User: The target is a HEPN domain-containing protein from Methanobacteriaceae, possibly just one domain of it: MDEVTALFNKAKNKLKNSKVLYEHGGYGDSVTLSYYAMFLSAKTLLIKRKCKFGKTHQNLIKEFSRVYVHEDTFDYNIYKYLASTQYLREEVDYNPIDRIDERIAKQKINQAEKFIKESEKFI

The starting binder is a nanobody: QVQLQESGGGLVQAGGSLRLSCAVSGITVSTAYMYWYRQAPGKQRELVAIITTSGLTSYADSAKGRFTISRDNTKNTVYLQMDNLKPEDTAVYYCNADKGFDDYWGQGTQVTVSS

Folding the sequences together gives this model.
């Protein structure tokens, strides 16, 4: 199994684990894993094209937008799911109890599913 | 290098108890989502218990009220206390760690419950 395939399978496993946590009431943790699913999908696509990217999550997401959204056909609205979820994940890590309910966690699972599906077009 | 090593399995009579251990090296267990799974012969691997980074615990319906997941951060070890064991609990039990972008599995420990 090559590196790209292995990394993309890790992204799918993050989504699977996000759904497990959602089913068991771990809504904040579910959002965190939905974020990791989308982030790792974006990272996989950059690695596939041998792109260089910075070490921060922000720099990786910016390079992804340039290569796949601005210079290619990755859906802009689906790309925005990754950026908006990065912010929400940071809030969960610092204040997990108060902000994330079932509705938000389900929404982020759906967004991560769409992100992975859109990413598959470029694998 | 991350390693997960399960232990504490064995043969036990129905109604008995076992305590499984998952000794972890290379990552700190309190920073990972820790799971116990099991796989009986001819069946798919199924979730048994979860302990999150915040210490929230959850269980599959088959384990509720009989099994308890816990964590000892000083020993970097996760436990599964299994009480009132039944023959249908017979399986290989696996420890799983989900941290950041990585997913780690132990080799498993056999639990056999005789009637």
């Amino acid at each position: 199994m090559d590196e790209v395939t292995a990394l993309f399978n890790k992204a799918k496993n993050k989504l699977k684990n996000s759904k497990v946590l959602y089913e068991h009431g771990g809504y904040g943790d579910s959002v965190t894993l939905s974020y990791y699913a989308m982030f790792l999908s974006a990272k996989t696509l950059l690695i596939k094209r041998k792109c260089k990217f910075g070490k921060t999550h922000q720099n990786l997401i910016k390079e992804f937008s340039r290569v796949y959204v601005h210079e290619d056909t990755f859906d802009y609205n689906i790309y925005k799911y990754l950026a908006s979820t990065q912010y929400l994940r940071e809030e969960v890590d610092y204040n997990p109890i108060d902000r994330i309910d079932e509705r938000i966690a389900k929404q982020k699972i759906n967004q991560a599913e769409k992100f992975i599906k859109e990413s598959e077009k470029f694998i | 290098q991350v390693q997960l090593q399960e232990s504490g399995g064995g043969l036990v009579q129905a109604g008995g108890s076992l305590r499984l251990s998952c000794a972890v090296s290379g990552i700190t267990v309190s920073t990972a989502y820790m799971y116990w799974y099991r796989q009986a012969p001819g069946k798919q691997r199924e979730l048994v218990a979860i302990i999150t980074t915040s210490g929230l615990t959850s269980y599959a319906d088959s384990a509720k009220g009989r099994f308890t997941i816990s964590r000892d951060n000083t020993k970097n070890t996760v436990y599964l206390q299994m009480d009132n064991l039944k023959p249908e609990d017979t399986a290989v039990y696996y420890c799983n760690a989900d941290k950041g972008f990585d997913d780690y599995w132990g080799q498993g420990t056999q639990v056999t419950v005789s009637s």

Where do they meet?

Reply: On a mostly helical face of the target. The binder's CDR1 and CDR2 loops cover target Leu21, His24, Asp29 and Leu33, while CDR3 reaches Lys10, Lys14, Asn17 and a hydrophobic patch of Tyr36, Phe39 and Leu40. All structures and outcomes here come from computation, not laboratory measurement. Numbering runs sequentially along each chain, without an antibody scheme.

User: Binder Ser58, in CDR2, rests against target His24 and hydrogen-bonds to it. What happens with glutamate in place of Ser58?

Reply: Predicted affinity is lower, so the starting design remains the current lead. No reliable binding pose emerges. A longer, charged side chain may be hard to fit beside His24.

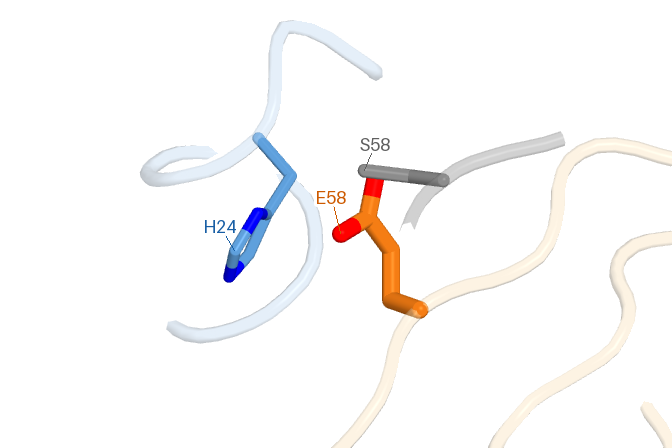
Glutamate in place of Ser58 near target His24, with the old side chain gray, the new one orange and target residues blue. Throughout, dashed lines are the polar contacts of just the one model drawn; the description keeps to bonds found in a majority of the models.

User: In CDR1, Tyr33 lies against target Leu21, Asp29 and Leu33, with a hydrogen bond to Asp29. What about phenylalanine in place of Tyr33?

Reply: This is expected to enhance affinity, and the variant becomes the current lead. The ring loses the hydrogen bond but keeps its neighbors and adds target Thr32. The pose shifts: binder Tyr35 and Tyr37 engage target Asn17, and Thr52 meets Leu21, while Leu47 and Ile50 leave His24 and Asp98 releases Asn17. Removing the hydroxyl probably lets the ring settle better on this largely nonpolar spot.

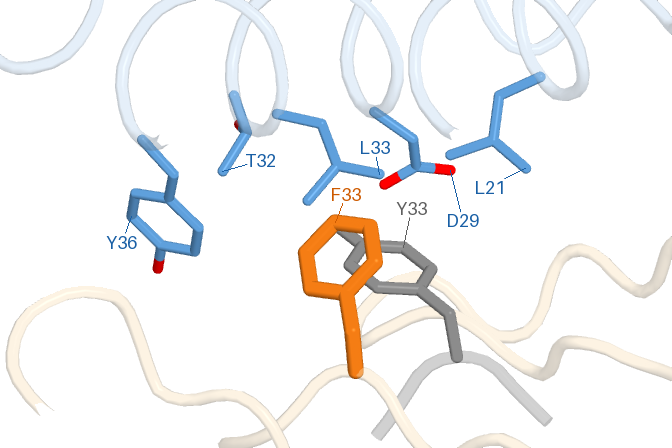
Phenylalanine in place of Tyr33, with target Leu21, Asp29, Thr32, Leu33 and Tyr36.

User: In CDR2, Ile50 sits against target Leu21, and Thr53 grazes target Asp29. Suppose we put valine in place of Ile50 and aspartate in place of Thr53.

Reply: The calculation strongly disfavors the pair and yields no dependable pose. Valine could weaken hydrophobic packing, and aspartate could repel Asp29, but this variant cannot separate the two.

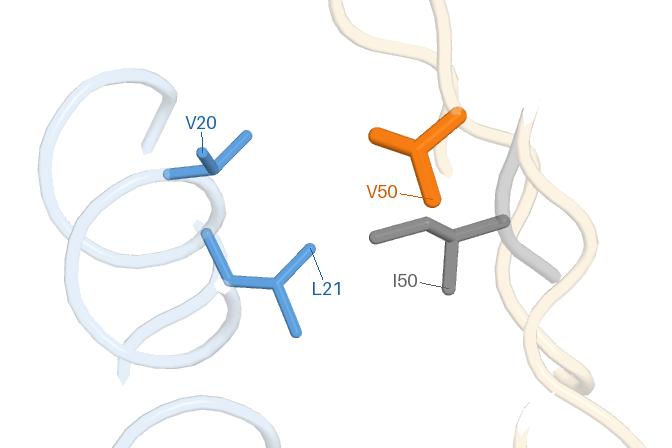
Valine in place of Ile50, with target Val20 and Leu21.

User: The binder's Tyr35, in CDR1, leans on target Asn17. How does valine in place of Tyr35 fare?

Reply: It is predicted to be very harmful. The model cannot place the binder with confidence, perhaps because a short, branched side chain cannot span the gap the ring fills.

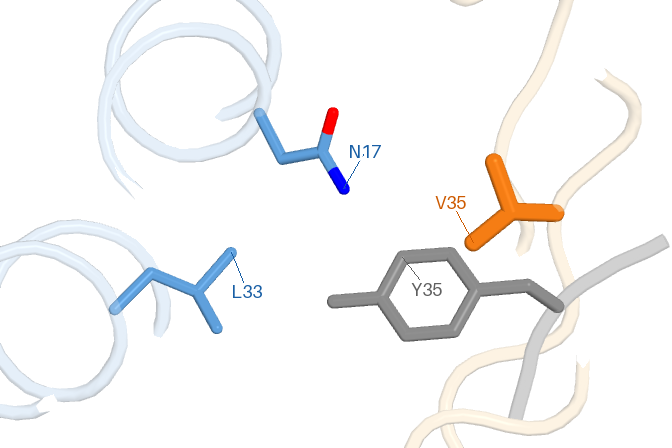
Valine in place of binder Tyr35, with target Asn17 and Leu33.

User: And asparagine in place of Tyr35, at that same contact with Asn17?

Reply: Predicted affinity is much lower here too, and the pose is again uncertain. An amide can form hydrogen bonds, but that apparently does not replace the ring's reach and broad surface.

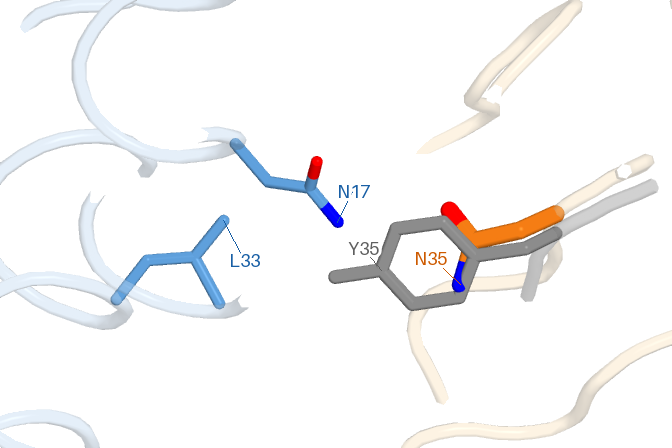
Asparagine in place of binder Tyr35, with target Asn17 and Leu33.

User: Leu56, in CDR2, only brushes target Leu21, Gly26 and Asp29. What does histidine in place of Leu56 do?

Reply: It is predicted to strengthen binding, and joins Phe33 in the current lead. His56 lies against target His24 and Gly26, where a helix gives way to a loop. A flat, polar ring plausibly suits the exposed backbone there better than leucine does.

Other contacts change as well. The backbones of binder Tyr59 and Gly100 gain hydrogen bonds to target His24 and Lys14, respectively. Ser58 loses its hydrogen bond to His24, and Phe101 trades target Lys43 for Tyr36.

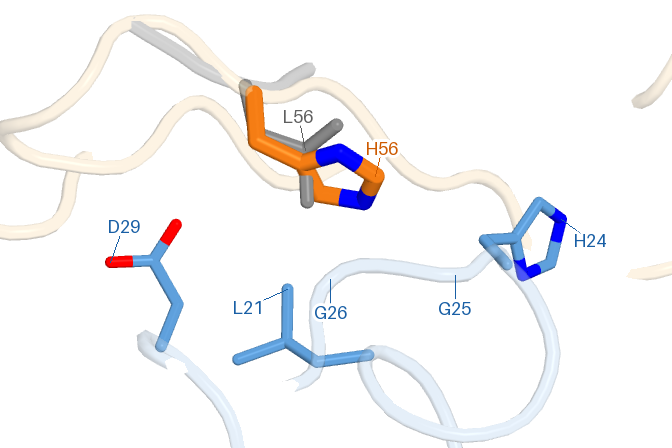
Histidine in place of Leu56, with target Leu21, His24, Gly25, Gly26 and Asp29.

User: Ser54, also in CDR2, hydrogen-bonds to target Asp29. What about arginine in place of Ser54?

Reply: The mutation is expected to reduce affinity, so serine stays. Arginine makes a salt bridge with Asp29 and a hydrogen bond to the backbone of target Val92, but binder Phe101 loses target Tyr36. The new bonds may not repay the cost of immobilizing a long side chain and disturbing packing elsewhere.

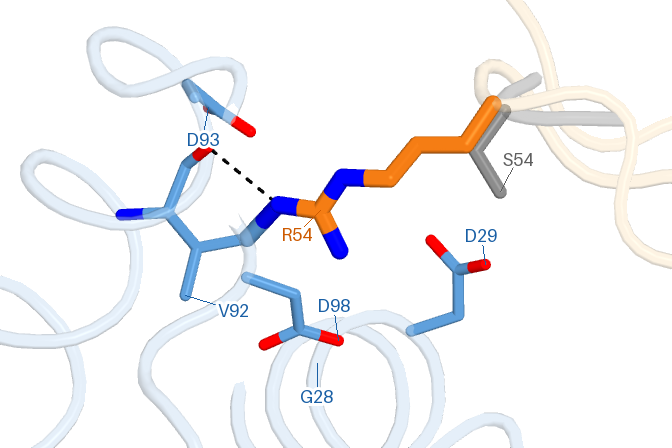
Arginine in place of Ser54, with target Gly28, Asp29, Val92 and Asp93.

User: Returning to the binder ring that rests on target Asn17, what happens with aspartate in place of Tyr35?

Reply: Binding is predicted to weaken sharply. Aspartate holds no stable contact with the target, and binder Ile50 moves from target Val20 toward Asn17. Valine, asparagine and aspartate differ in polarity but are all short, which suggests this position needs tyrosine's size.

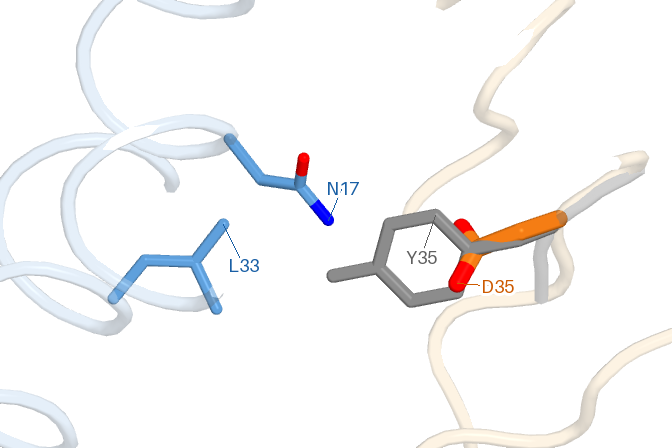
Aspartate in place of binder Tyr35, with target Asn17 and Leu33.

User: Ile50 now contacts target Val20 and Leu21, and the binder's Asp98, in CDR3, forms a salt bridge with target Lys14. Consider leucine in place of Ile50 with threonine in place of Asp98.

Reply: Together they are predicted to be very harmful, leaving no convincing pose. Threonine removes the charge facing Lys14, and leucine reshapes a hydrophobic contact. Either or both could be responsible.

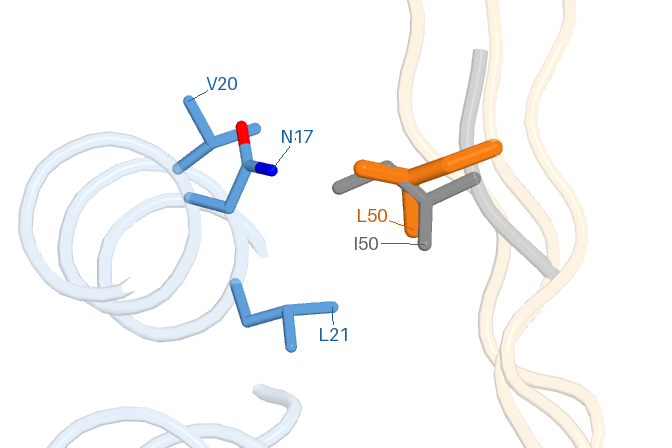
Leucine in place of Ile50, with target Asn17, Val20 and Leu21.

User: What about valine in place of Ile50 alone, at that contact with Val20 and Leu21?

Reply: Predicted affinity is far lower. Valine loses Val20 and hardly reaches Leu21. Binder Tyr35 gains a hydrogen bond to target Asn17, and His56 exchanges its packing against His24 for hydrogen bonds to the target backbone, but these do not compensate. Isoleucine's extra carbon seems to matter, so valine could also account for the earlier result with Asp53.

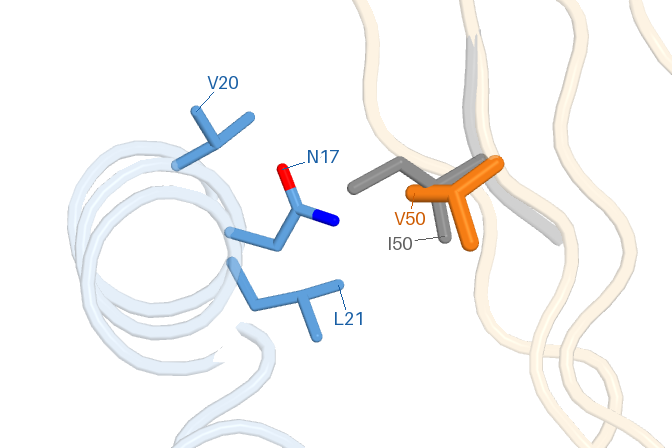
Valine in place of Ile50, with target Asn17, Val20 and Leu21.

User: In the current lead, Ser58 nestles against target Leu21 and His24. How about threonine in place of Ser58?

Reply: The calculation disfavors it. Threonine keeps only His24, while binder Ile50 loses Val20 and His56 comes away from His24 and Gly26. The added methyl may push this part of CDR2 off the target.

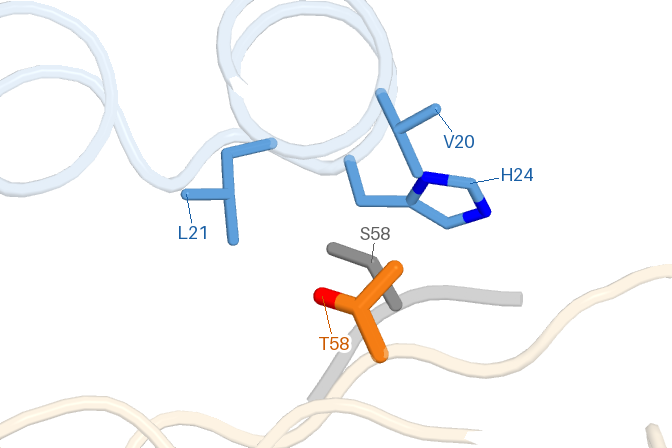
Threonine in place of Ser58, with target Val20, Leu21 and His24.

User: What if the binder has tryptophan in place of Asp98, the salt-bridge partner of target Lys14?

Reply: A large reduction in affinity is expected, and the model finds no trustworthy pose. Tryptophan adds bulk and removes the negative charge. The threonine variant also lacked that charge, so the salt bridge probably matters.

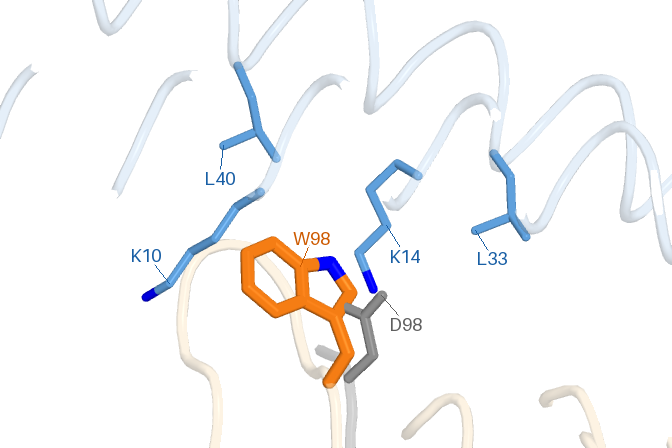
Tryptophan in place of binder Asp98, with target Lys10, Lys14, Leu33 and Leu40.

User: Thr57, in CDR2, skims target His24, and the backbone of Gly100, in CDR3, hydrogen-bonds to target Lys14. What about leucine in place of Thr57 with threonine in place of Gly100?

Reply: This variant is predicted to weaken binding greatly. Leu57 stays peripheral, while Thr100 loses the hydrogen bond and only grazes target Lys14, Tyr36 and His57. Binder His56 and Lys64 gain hydrogen bonds to His24. Glycine may allow a loop shape that threonine resists, though neither mutation is isolated.

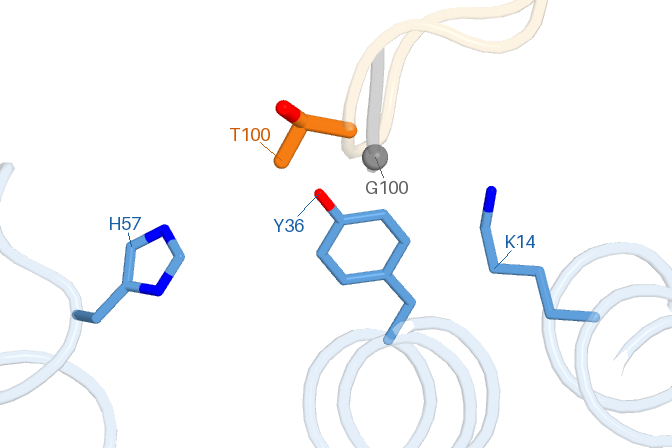
Threonine in place of Gly100, with target Lys14, Tyr36 and His57.

User: And asparagine in place of Thr57, with its light touch on His24?

Reply: It is predicted to be harmless but brings no clear gain, so the current lead keeps threonine. Asparagine is just as marginal to the interface, although binder Lys64 now meets His24. This side chain probably contributes little.

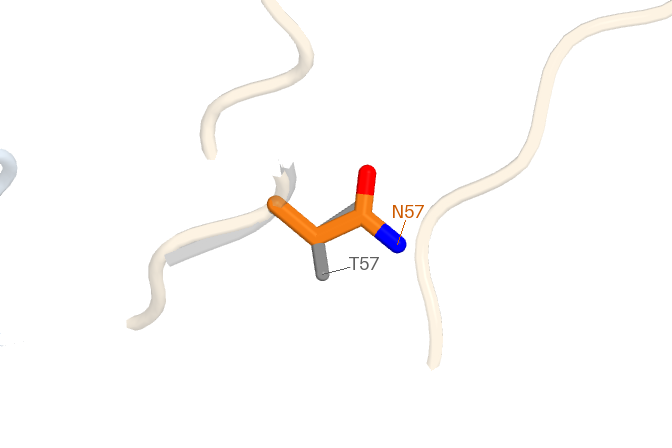
Asparagine in place of Thr57, with no target residue close enough to be drawn.

User: Thr52, in CDR2, touches target Leu21 and Asp29 and hydrogen-bonds to the latter. Phe101, in CDR3, lies on target Tyr36, Phe39 and His57. Suppose we put isoleucine in place of Thr52 and tyrosine in place of Phe101.

Reply: The pair is heavily disfavored by the calculation, with no well-defined pose. Isoleucine removes a hydroxyl that serves Asp29, while tyrosine brings one to a largely hydrophobic patch. Their individual effects remain unknown.

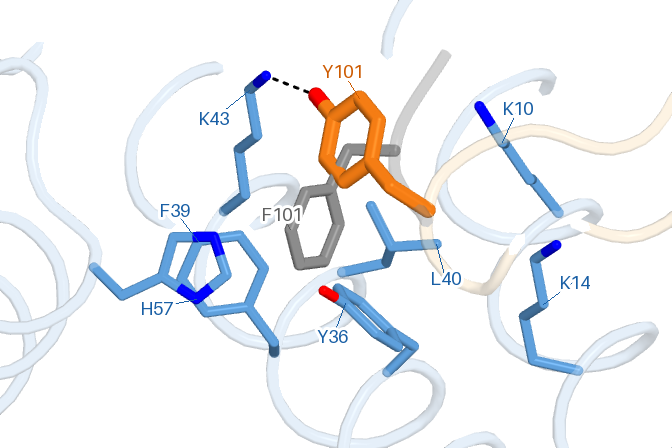
Tyrosine in place of Phe101, with target Tyr36, Phe39, Leu40, Lys43 and His57.

User: Back beside target Leu21 and His24, what does arginine in place of Ser58 do?

Reply: Predicted affinity is much lower, and the binder's placement becomes unclear. Glutamate was also disfavored here, so length or charge of either sign may be the difficulty.

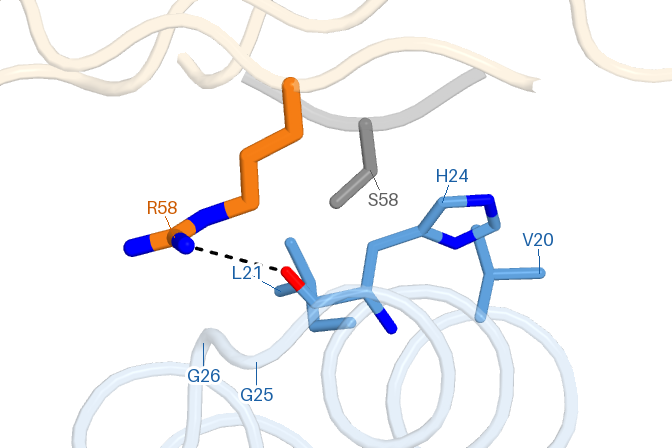
Arginine in place of Ser58, with target Val20, Leu21, His24, Gly25 and Gly26.

User: And tryptophan in place of Ser58, against those same residues?

Reply: That is expected to reduce affinity, though less than arginine does. The ring keeps Leu21 and His24 and reaches target Gly26, but binder Ile50 loses Val20 and Phe101 loses Tyr36. As with threonine, extra bulk here seems to loosen packing elsewhere.

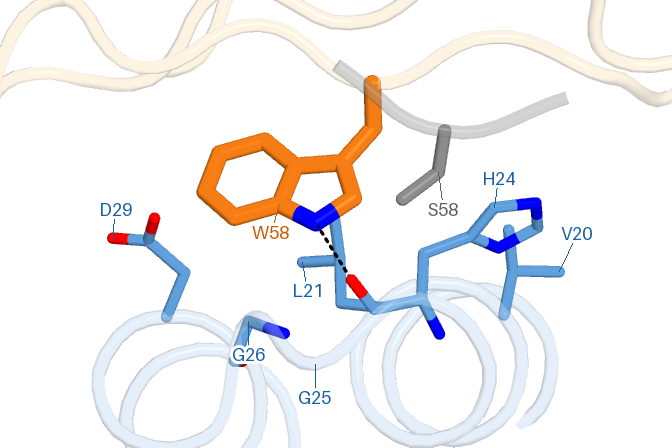
Tryptophan in place of Ser58, with target Val20, Leu21, His24, Gly26 and Asp29.

User: Binder Thr53 makes only glancing contact with target Asp29. What about histidine in place of Thr53?

Reply: It is predicted to be very harmful. Histidine just brushes target Asp29 and Thr32, while binder His56 gains a hydrogen bond to the His24 backbone and Asp103 meets target Lys10. These contacts do not explain the loss.

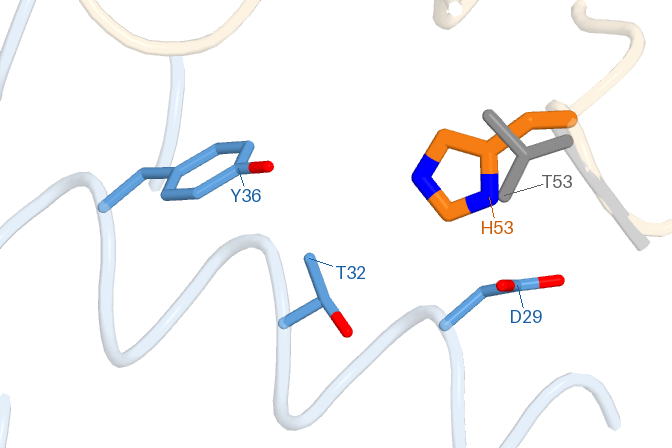
Histidine in place of Thr53, with target Asp29, Thr32 and Tyr36.

User: Ser58 contacts target Leu21 and His24, and Phe101 contacts target Tyr36, Phe39 and His57. What happens with alanine in place of Ser58 and methionine in place of Phe101?

Reply: Predicted affinity is higher, and this variant becomes the current lead. Ala58 keeps Leu21 and His24 and adds Val20. Met101 keeps Tyr36 and Phe39 and exchanges His57 for Lys43. Binder His56 stops packing against His24 and hydrogen-bonds to the backbones of His24 and Gly26.

A small nonpolar group may suit Val20 and Leu21, and flexible methionine may mold to the aromatic patch. Neither mutation appears alone, so the credit belongs to the pair.

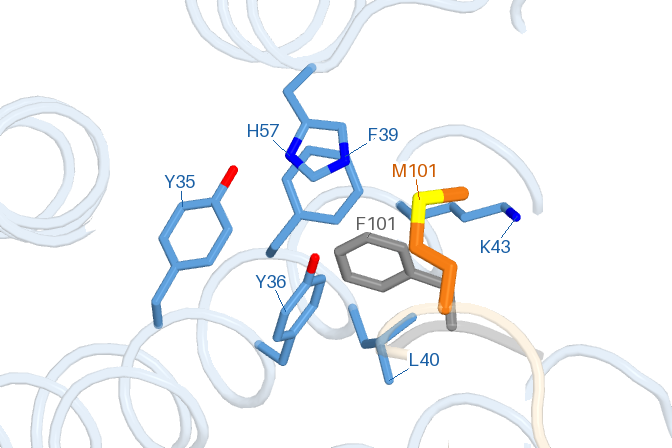
Methionine in place of Phe101, with target Tyr36, Phe39, Leu40, Lys43 and His57.

User: Which design comes out best overall?

Reply: The one carrying Phe33, His56, Ala58 and Met101. Its modelled interface is confident, and its predicted affinity is far higher than that of the starting design.

Its sequence is: QVQLQESGGGLVQAGGSLRLSCAVSGITVSTAFMYWYRQAPGKQRELVAIITTSGHTAYADSAKGRFTISRDNTKNTVYLQMDNLKPEDTAVYYCNADKGMDDYWGQGTQVTVSS

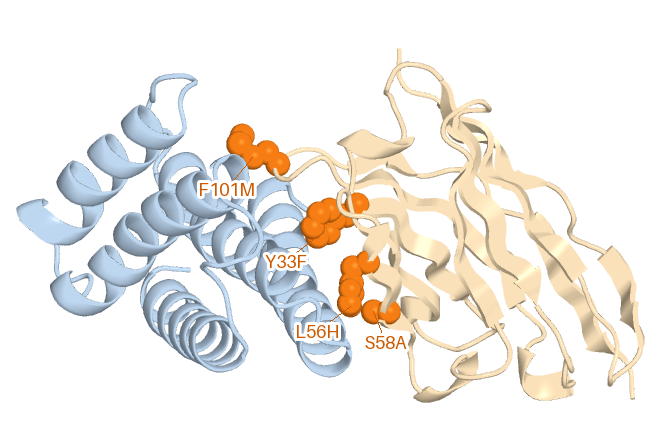
The whole final complex, with the target pale blue, the binder pale orange and side chains that differ from the start as orange spheres.

User: So what does this target want from a binder?

Reply: The predictions favor close hydrophobic packing around target Val20, Leu21 and Leu33, supplied by phenylalanine at binder position 33, isoleucine at 50 and a small residue at 58. They favor keeping the large ring of binder Tyr35 against target Asn17. The target's Tyr36 and Phe39 take a hydrophobic side chain at 101, with methionine preferred in combination with Ala58.

Polar contacts surround this core in the favored design. Binder Thr52 and Ser54 offer hydroxyls to target Asp29, Tyr37 bonds to Asn17, and His56 meets the backbone at His24 and Gly26. In CDR3, Asp98 and the Gly100 backbone hold target Lys14, while Asp103 pairs with Lys10.

The calculations argue against shortening binder residues 35 or 50, enlarging 58, replacing Asp98, or putting histidine at 53 or arginine at 54. Position 57 tolerates asparagine. Across these variants, a new hydrogen bond or salt bridge is not expected to help when it comes at the cost of existing packing.